Shaping a minibinder against a bacterial VOC family protein

How does a small helical protein cover exposed greasy side chains while satisfying the charges and backbone groups around them? That is the problem posed by this site on a bacterial VOC family protein, where strands, a helical segment and loops present a mixture of hydrophobic and polar chemistry. Every structure and outcome here comes from computer prediction, and none from a laboratory measurement.

Target sequence: MRLYGVRVFVGDAQKAFAFYRETLGLEESWRMEQAQTAGYTVGEAELIVEYCDPKGDDADLIGRFVGVSLQVEDIAEVYENLIDKGVEFLSPPQKQPWGGTLAHFKDPAGNVLTLLG

Starting binder, 82 residues: SHKRPYTEAESQAKIKLFRAVADEVLQRVRDDPGIDLKKVERMTRMLQYMVNKYAARLNEANAAELRGAFEEFLVELKRLLQ

Predicted structure:
Amino acid sequence: MRLYGVRVFVGDAQKAFAFYRETLGLEESWRMEQAQTAGYTVGEAELIVEYCDPKGDDADLIGRFVGVSLQVEDIAEVYENLIDKGVEFLSPPQKQPWGGTLAHFKDPAGNVLTLLG
Amino acid sequence: SHKRPYTEAESQAKIKLFRAVADEVLQRVRDDPGIDLKKVERMTRMLQYMVNKYAARLNEANAAELRGAFEEFLVELKRLLQ
């Protein structure tokens, strides 16, 4: 069993694509424009950005705590860079009792992802 | 998972959307003979997901049409990839 991907649901696909590709700097693996869906490379897996109609039956999937940790070498530097780009963080990087440092941030749809340093 | 059946108008819109997405993928493969087959596989899995998601809310005739469209996509994809 291996991690294939993580699906993140959004209500404005073009805004989300720009965020994951340009703001986070993830490599776009594929995009299906008519489906408003794209895959972004994260190690051996993909982060899959999928449109849901905000007024549709799946609207409650938009803007969730995803629970994905993206490991980075210099979390303070990454945090400052993303703050400068206007990314909303729940807090600055915070050292945890187990020794790691975490910073939670929001994509444009309100999905919460995590930096790990 | 406890979703109402699509209306006929909604059903036709979903089938039309699926055909448009399938055509986009096929055109991507035509335009890039060296395309990474893993990317093609991921897009094909997304098309299969669309079929399964929509078919659960389609009547038998519309579901058969949608499944047929996916089979046509697979035939053409195989032809393009040899």

Each step alters the best design so far and is compared with it. Substitutions carry forward only where stated. Target residues are always identified as such, and all others belong to the binder.

Problem 1. If lysine 3 is changed to leucine, does binding suffer?

Solution. No, it is predicted to hold steady. Lys3, in a loop, lies against target Asp57 and forms a salt bridge with target Asp58. Leucine keeps neither contact, which suggests that this charge pair contributes little.

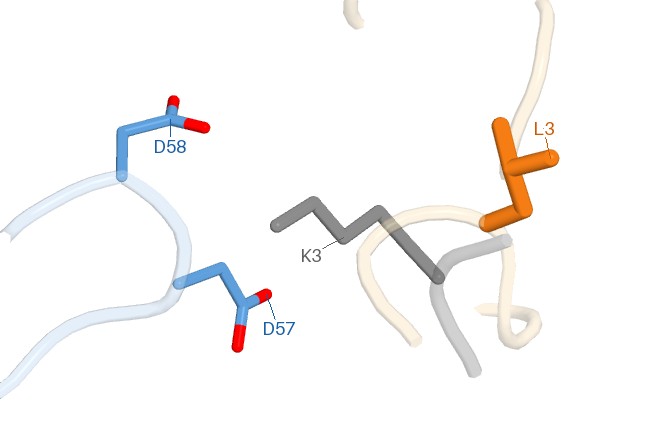
Lysine 3 to leucine near target Asp57 and Asp58, with the old side chain gray, the new one orange and target residues blue. Dashes in these pictures mark polar contacts in a single prediction; some don't hold up in repeat predictions, and the text doesn't count them.

Problem 2. Is the glutamate 24 to histidine variant going to bind worse?

Solution. Yes, far worse in the prediction. Glu24, in helix 1, rests against target Met32, Glu33 and Gln34 and hydrogen bonds to the backbone of the last two. A carboxylate suits backbone NH groups, and histidine may be unable to replace it, although the variant cannot be placed reliably enough to tell.

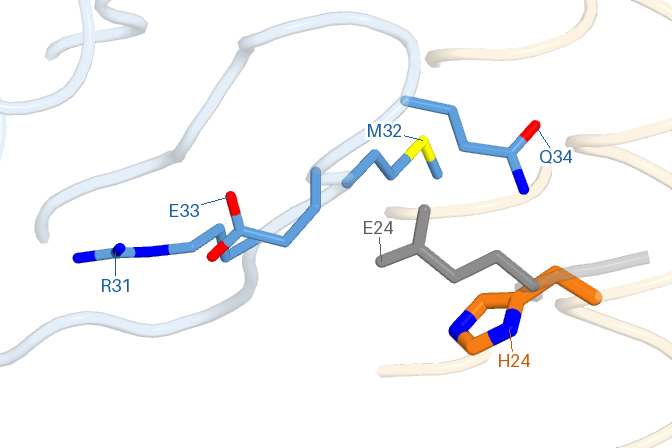
Glutamate 24 to histidine, with target Met32, Glu33 and Gln34.

Problem 3. Characterise the combined effect of arginine 42 to lysine and leucine 74 to lysine.

Solution. Favourable: predicted binding improves, and both substitutions carry forward. In helix 2, Lys42 keeps arginine's contact with target Trp30 and its salt bridge to target Glu46, but leaves target Tyr4 and hydrogen bonds to target Ser29 instead. Tyr49 also gains contact with target Glu50. Position 74, in helix 3, has no lasting target contact before or after. A better fit at 42 is plausible, but the two effects cannot be separated.

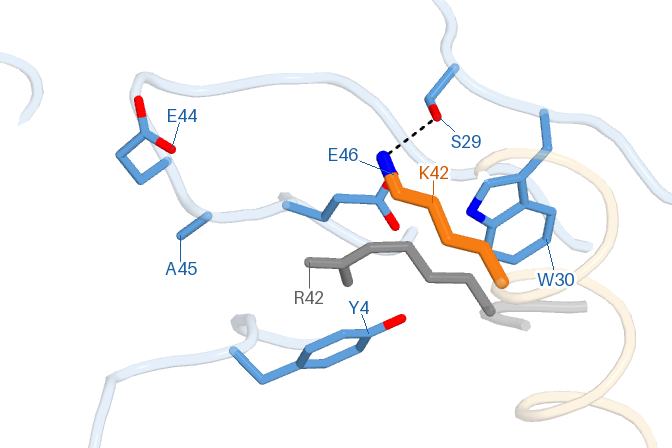
Arginine 42 to lysine, with target Tyr4, Ser29, Trp30 and Glu46.

Problem 4. Estimate whether methionine 43 to serine improves, impairs or maintains binding.

Solution. It is predicted to impair binding severely. Met43, in helix 2, nestles against target Trp30 and Met32, which serine hardly reaches, and Ala20 loses contact with target Gln34. A short polar side chain probably leaves this hydrophobic patch poorly covered.

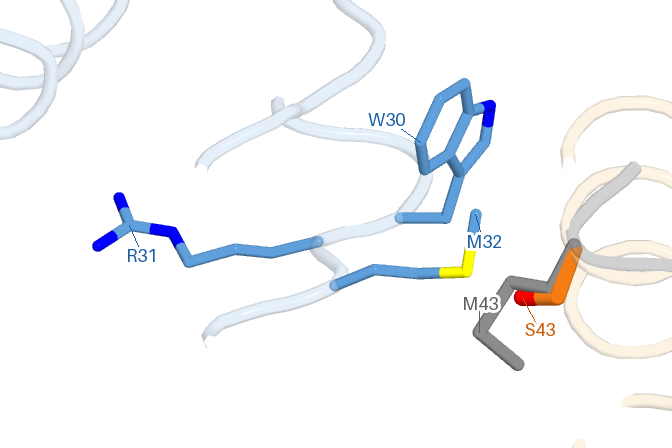
Methionine 43 to serine, with target Trp30 and Met32.

Problem 5. Up, down or flat: how does tyrosine 49 to tryptophan, with arginine 57 to isoleucine, affect binding?

Solution. Sharply down, as computed. Tyr49 contacts target Arg7 and hydrogen bonds to target Glu50, whereas tryptophan lies against target Tyr4. Further along helix 2, the salt bridges from Arg57 to target Asp57 and from Lys53 to target Glu50 disappear. The combined polar losses may explain the drop, but neither substitution can be blamed alone.

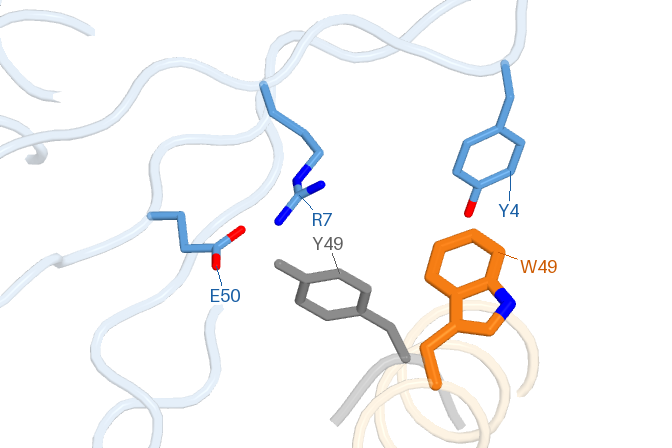
Tyrosine 49 to tryptophan, with target Tyr4, Arg7 and Glu50.

Problem 6. With arginine 28 changed to methionine, is the complex more or less stable?

Solution. More stable in the model, so Met28 joins the best design so far. Arg28, in helix 1, hydrogen bonds to the backbone of target Arg31, while methionine only grazes target Arg31 and Met32. These contacts do not explain the gain. One possibility is that removing a positive charge beside target Arg31 relieves repulsion.

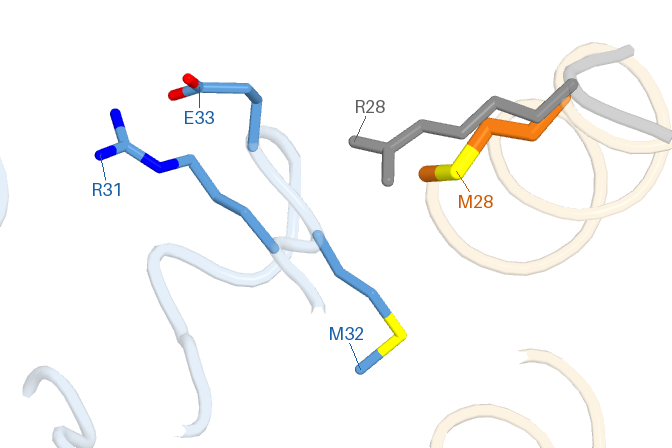
Arginine 28 to methionine, with target Arg31 and Met32.

Problem 7. If glutamate 24 to histidine and lysine 42 to tryptophan are made together, does binding suffer?

Solution. Yes, predicted binding suffers greatly. No dependable bound arrangement emerges, so the new contacts are unknown. Tryptophan cannot reproduce the salt bridge from Lys42 to target Glu46, but His24 is already damaging alone in step 2, so the cost of Trp42 remains open.

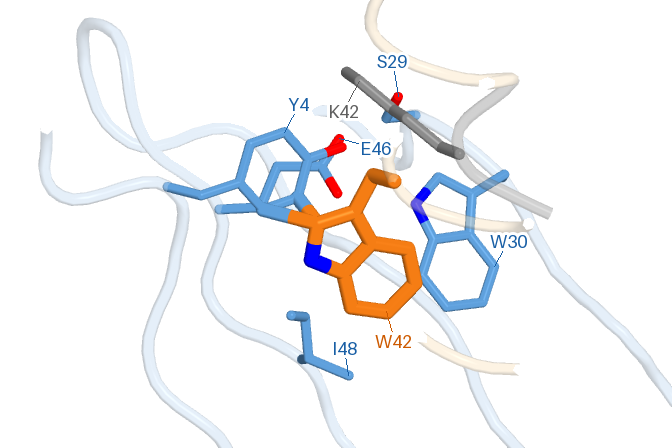
Lysine 42 to tryptophan, with target Ser29, Trp30 and Glu46.

Problem 8. Is the leucine 17 to threonine variant going to bind worse?

Solution. No, it is expected to bind about equally. Both side chains merely brush target Gln34 from helix 1, so a smaller, more polar residue apparently has little packing to lose.

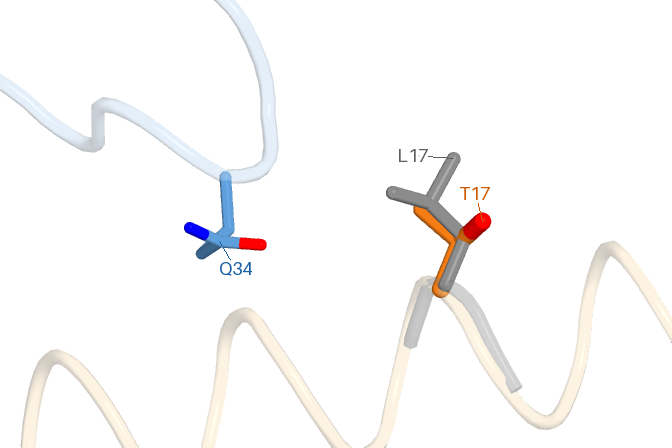
Leucine 17 to threonine, with target Gln34.

Problem 9. Characterise the effect of glutamate 24 to arginine.

Solution. Unfavourable: modelled binding suffers. Arginine only skims target Gln34, and the backbone hydrogen bonds vanish. Val25 also loses target Met32, and new contacts from Leu17, Met46 and Leu47 do not make up the difference. Taken with histidine, this suggests a need for a well-placed hydrogen bond acceptor, which arginine's side chain cannot supply.

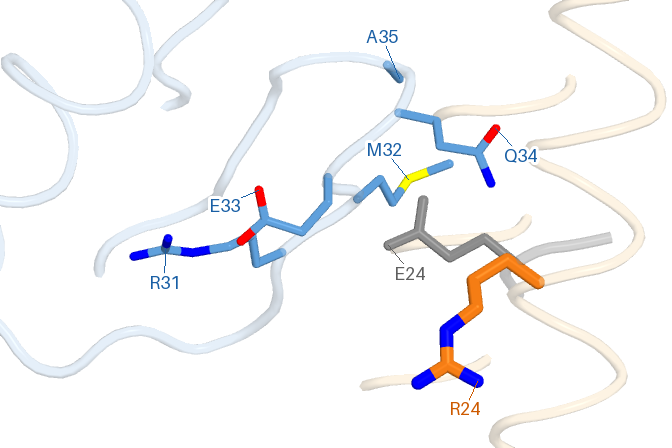
Glutamate 24 to arginine, with target Met32, Glu33 and Gln34.

Problem 10. Estimate whether methionine 28 to glutamine improves, impairs or maintains binding.

Solution. It is predicted to maintain binding, and Met28 stays. Glutamine restores the hydrogen bond to the backbone of target Arg31 without evident benefit. Two neutral residues thus perform alike, consistent with the idea that arginine's charge is the drawback here.

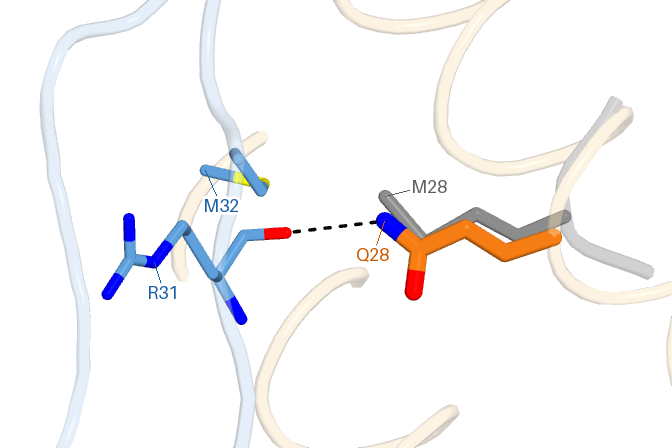
Methionine 28 to glutamine, with target Arg31 and Met32.

Problem 11. Up, down or flat: how does arginine 4 to methionine affect binding?

Solution. Flat, by prediction. Arg4, in a loop, makes only glancing contact with target Asp57, and methionine makes none that persists. Opposite charges so loosely paired probably add little.

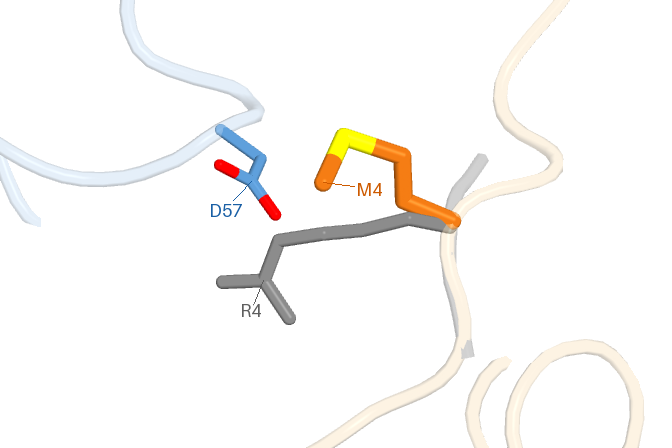
Arginine 4 to methionine, with target Asp57.

Problem 12. With methionine 50 changed to serine, is the complex more or less stable?

Solution. About equally stable, as modelled. Serine gives up a faint contact between helix 2 and target Ala35. Meanwhile Tyr49 lets go of target Glu50 and Lys53 gains a salt bridge to target Asp58, changes that may offset each other.

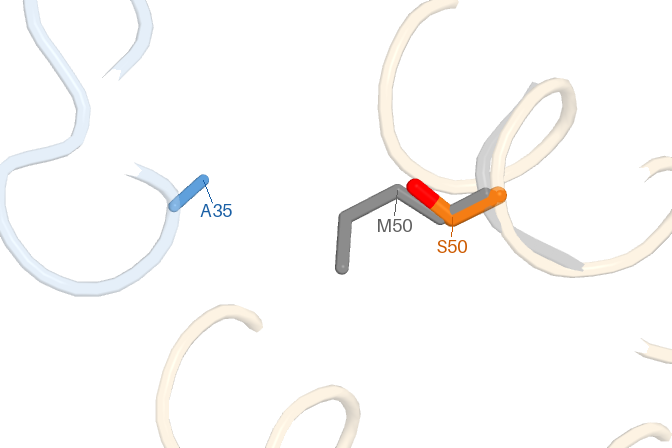
Methionine 50 to serine, with target Ala35.

Problem 13. If tyrosine 49 is changed to histidine, does binding suffer?

Solution. No, computed binding holds steady. Histidine loses tyrosine's contacts with target Glu50 but stays against target Arg7 and hydrogen bonds to it. A smaller polar ring seems an adequate replacement.

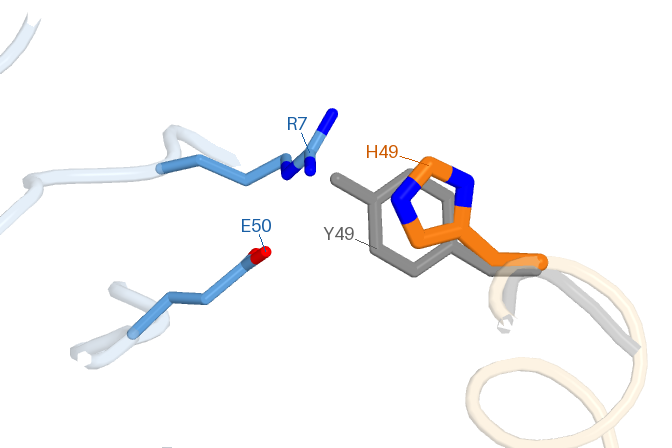
Tyrosine 49 to histidine, with target Arg7 and Glu50.

Problem 14. Is the valine 25 to tryptophan variant going to bind worse?

Solution. Yes, it is predicted to bind far worse. Val25, in helix 1, sits against target Met32. Tryptophan reaches target Trp30 as well, and Leu17, Ala20 and Met46 gain contacts. However, Glu24 loses its packing against target Met32 and Glu33 and its hydrogen bond to the latter's backbone. The bulky ring probably displaces interactions worth more than those it adds.

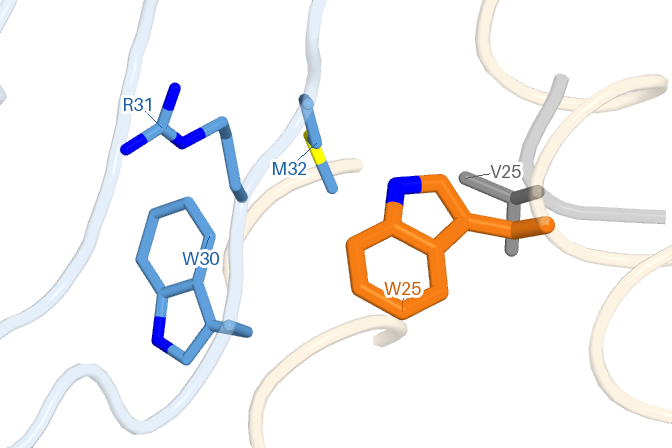
Valine 25 to tryptophan, with target Trp30 and Met32.

Problem 15. Characterise the effect of lysine 53 to arginine.

Solution. Neutral: predicted binding is essentially unaltered. From helix 2, arginine keeps the salt bridge to target Glu50 and adds one to target Asp58, while Tyr49 loses its hold on target Glu50. The polar network appears to rearrange without a net gain.

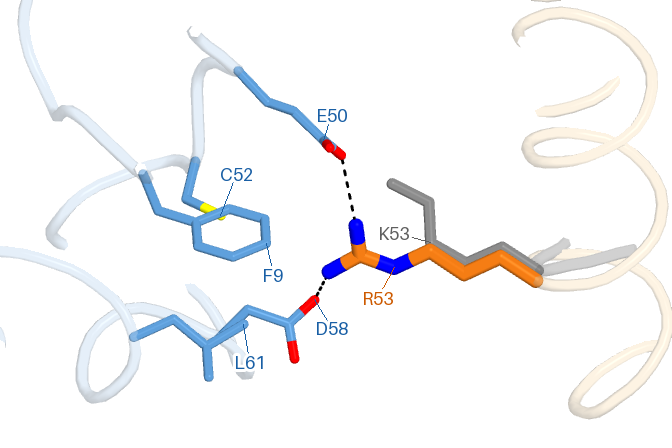
Lysine 53 to arginine, with target Glu50 and Asp58.

Problem 16. Estimate whether leucine 17 to valine improves, impairs or maintains binding.

Solution. It is expected to maintain binding. Valine, like leucine and threonine, scarcely meets target Gln34, which points to a tolerant position at the rim of the interface.

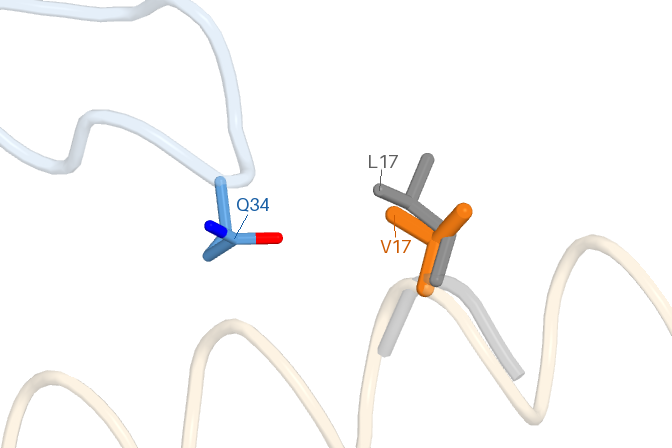
Leucine 17 to valine, with target Gln34.

Problem 17. Up, down or flat: how does valine 21 to alanine affect binding?

Solution. Up in the prediction, and Ala21 carries forward. Val21, in helix 1, presses against target Met32, Gln34 and Ala35, which alanine touches only lightly. In exchange, helix 2 engages more fully: Met46 meets target Thr37, Leu47 meets target Met32, and Met50 settles onto target Ala35. Valine may act as a wedge whose removal lets its neighbours seat properly.

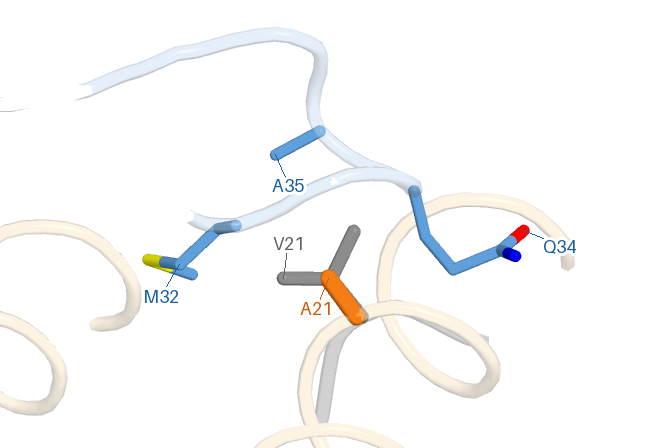
Valine 21 to alanine, with target Met32, Gln34 and Ala35.

Problem 18. With alanine 21 to leucine and glutamate 24 to tyrosine, is the complex more or less stable?

Solution. Much less stable, as computed. Leucine makes fuller contact with target Met32, Gln34 and Ala35, but tyrosine abandons glutamate's backbone hydrogen bonds and only grazes target Arg31. Ala20 loses target Gln34, Val25 loses target Met32, and Lys42 loses its hydrogen bond to target Ser29. Crowding at 21 and the missing carboxylate could both contribute.

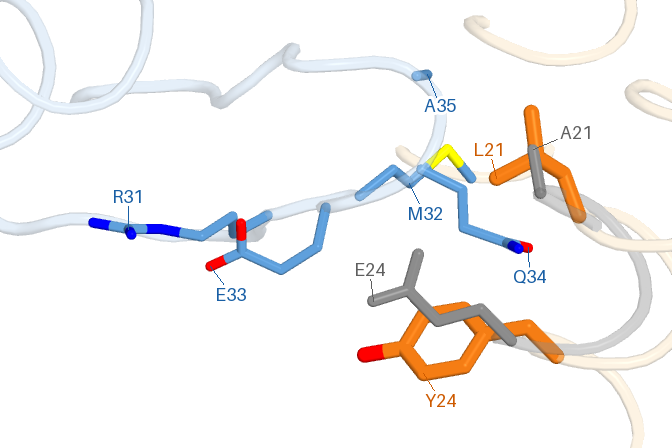
Alanine 21 to leucine and glutamate 24 to tyrosine, with target Arg31 through Ala35.

Problem 19. If alanine 21 to lysine and methionine 50 to isoleucine are made together, does binding suffer?

Solution. Yes, modelled binding suffers badly. Lysine lies against target Gln34 and Ala35, isoleucine keeps little of methionine's contact with target Ala35, and Ala20 loses target Gln34. A long charged residue may fit poorly at 21, and a branched one may lack reach at 50, but this step isolates neither.

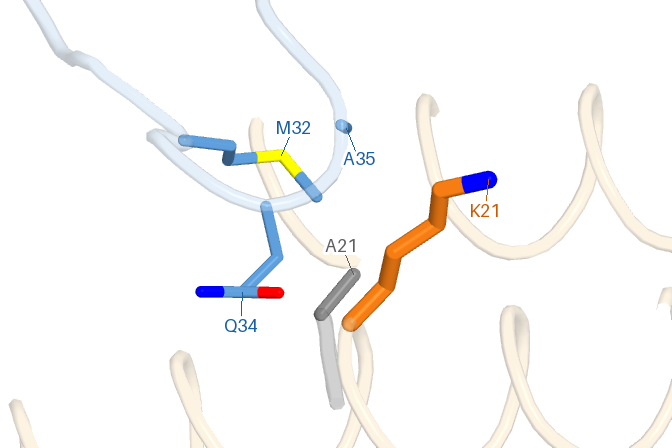
Alanine 21 to lysine, with target Met32, Gln34 and Ala35.

The best design overall comes from step 17 and combines valine 21 to alanine, arginine 28 to methionine, arginine 42 to lysine and leucine 74 to lysine. It is predicted to bind far better than the start, with a confidently modelled interface.

Final sequence: SHKRPYTEAESQAKIKLFRAAADEVLQMVRDDPGIDLKKVEKMTRMLQYMVNKYAARLNEANAAELRGAFEEFKVELKRLLQ

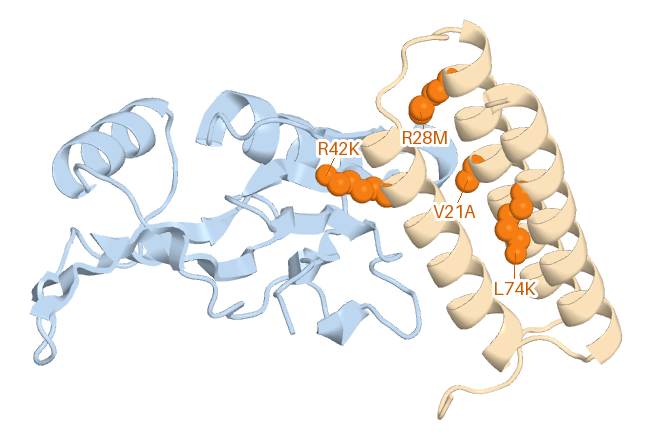
The whole final complex, with the target pale blue, the binder pale orange and the side chains that differ from the start as orange spheres.

The predictions favour a binder that covers target Trp30 and Met32 with well-fitting hydrophobic side chains, notably Met43, supported by Val25, Met46 and Leu47. Beside that patch, they favour glutamate at 24 to hydrogen bond with the backbone of target Glu33 and Gln34, a small residue at 21, and a neutral one such as methionine or glutamine at 28.

Around this core, the favoured design pairs Lys42 with target Glu46, although lysine's advantage is seen only alongside Lys74. Tyrosine or histidine serves at 49, and lysine or arginine at 53, while positions 3, 4 and 17 tolerate the substitutions tried. The predictions argue against replacing Glu24, shrinking Met43 to serine, putting a bulky ring at 25, or combining Trp49 with Ile57. Larger residues at 21 also look risky, though leucine and lysine are tested only in pairs. Above all, they favour side chains that fit without dislodging their neighbours.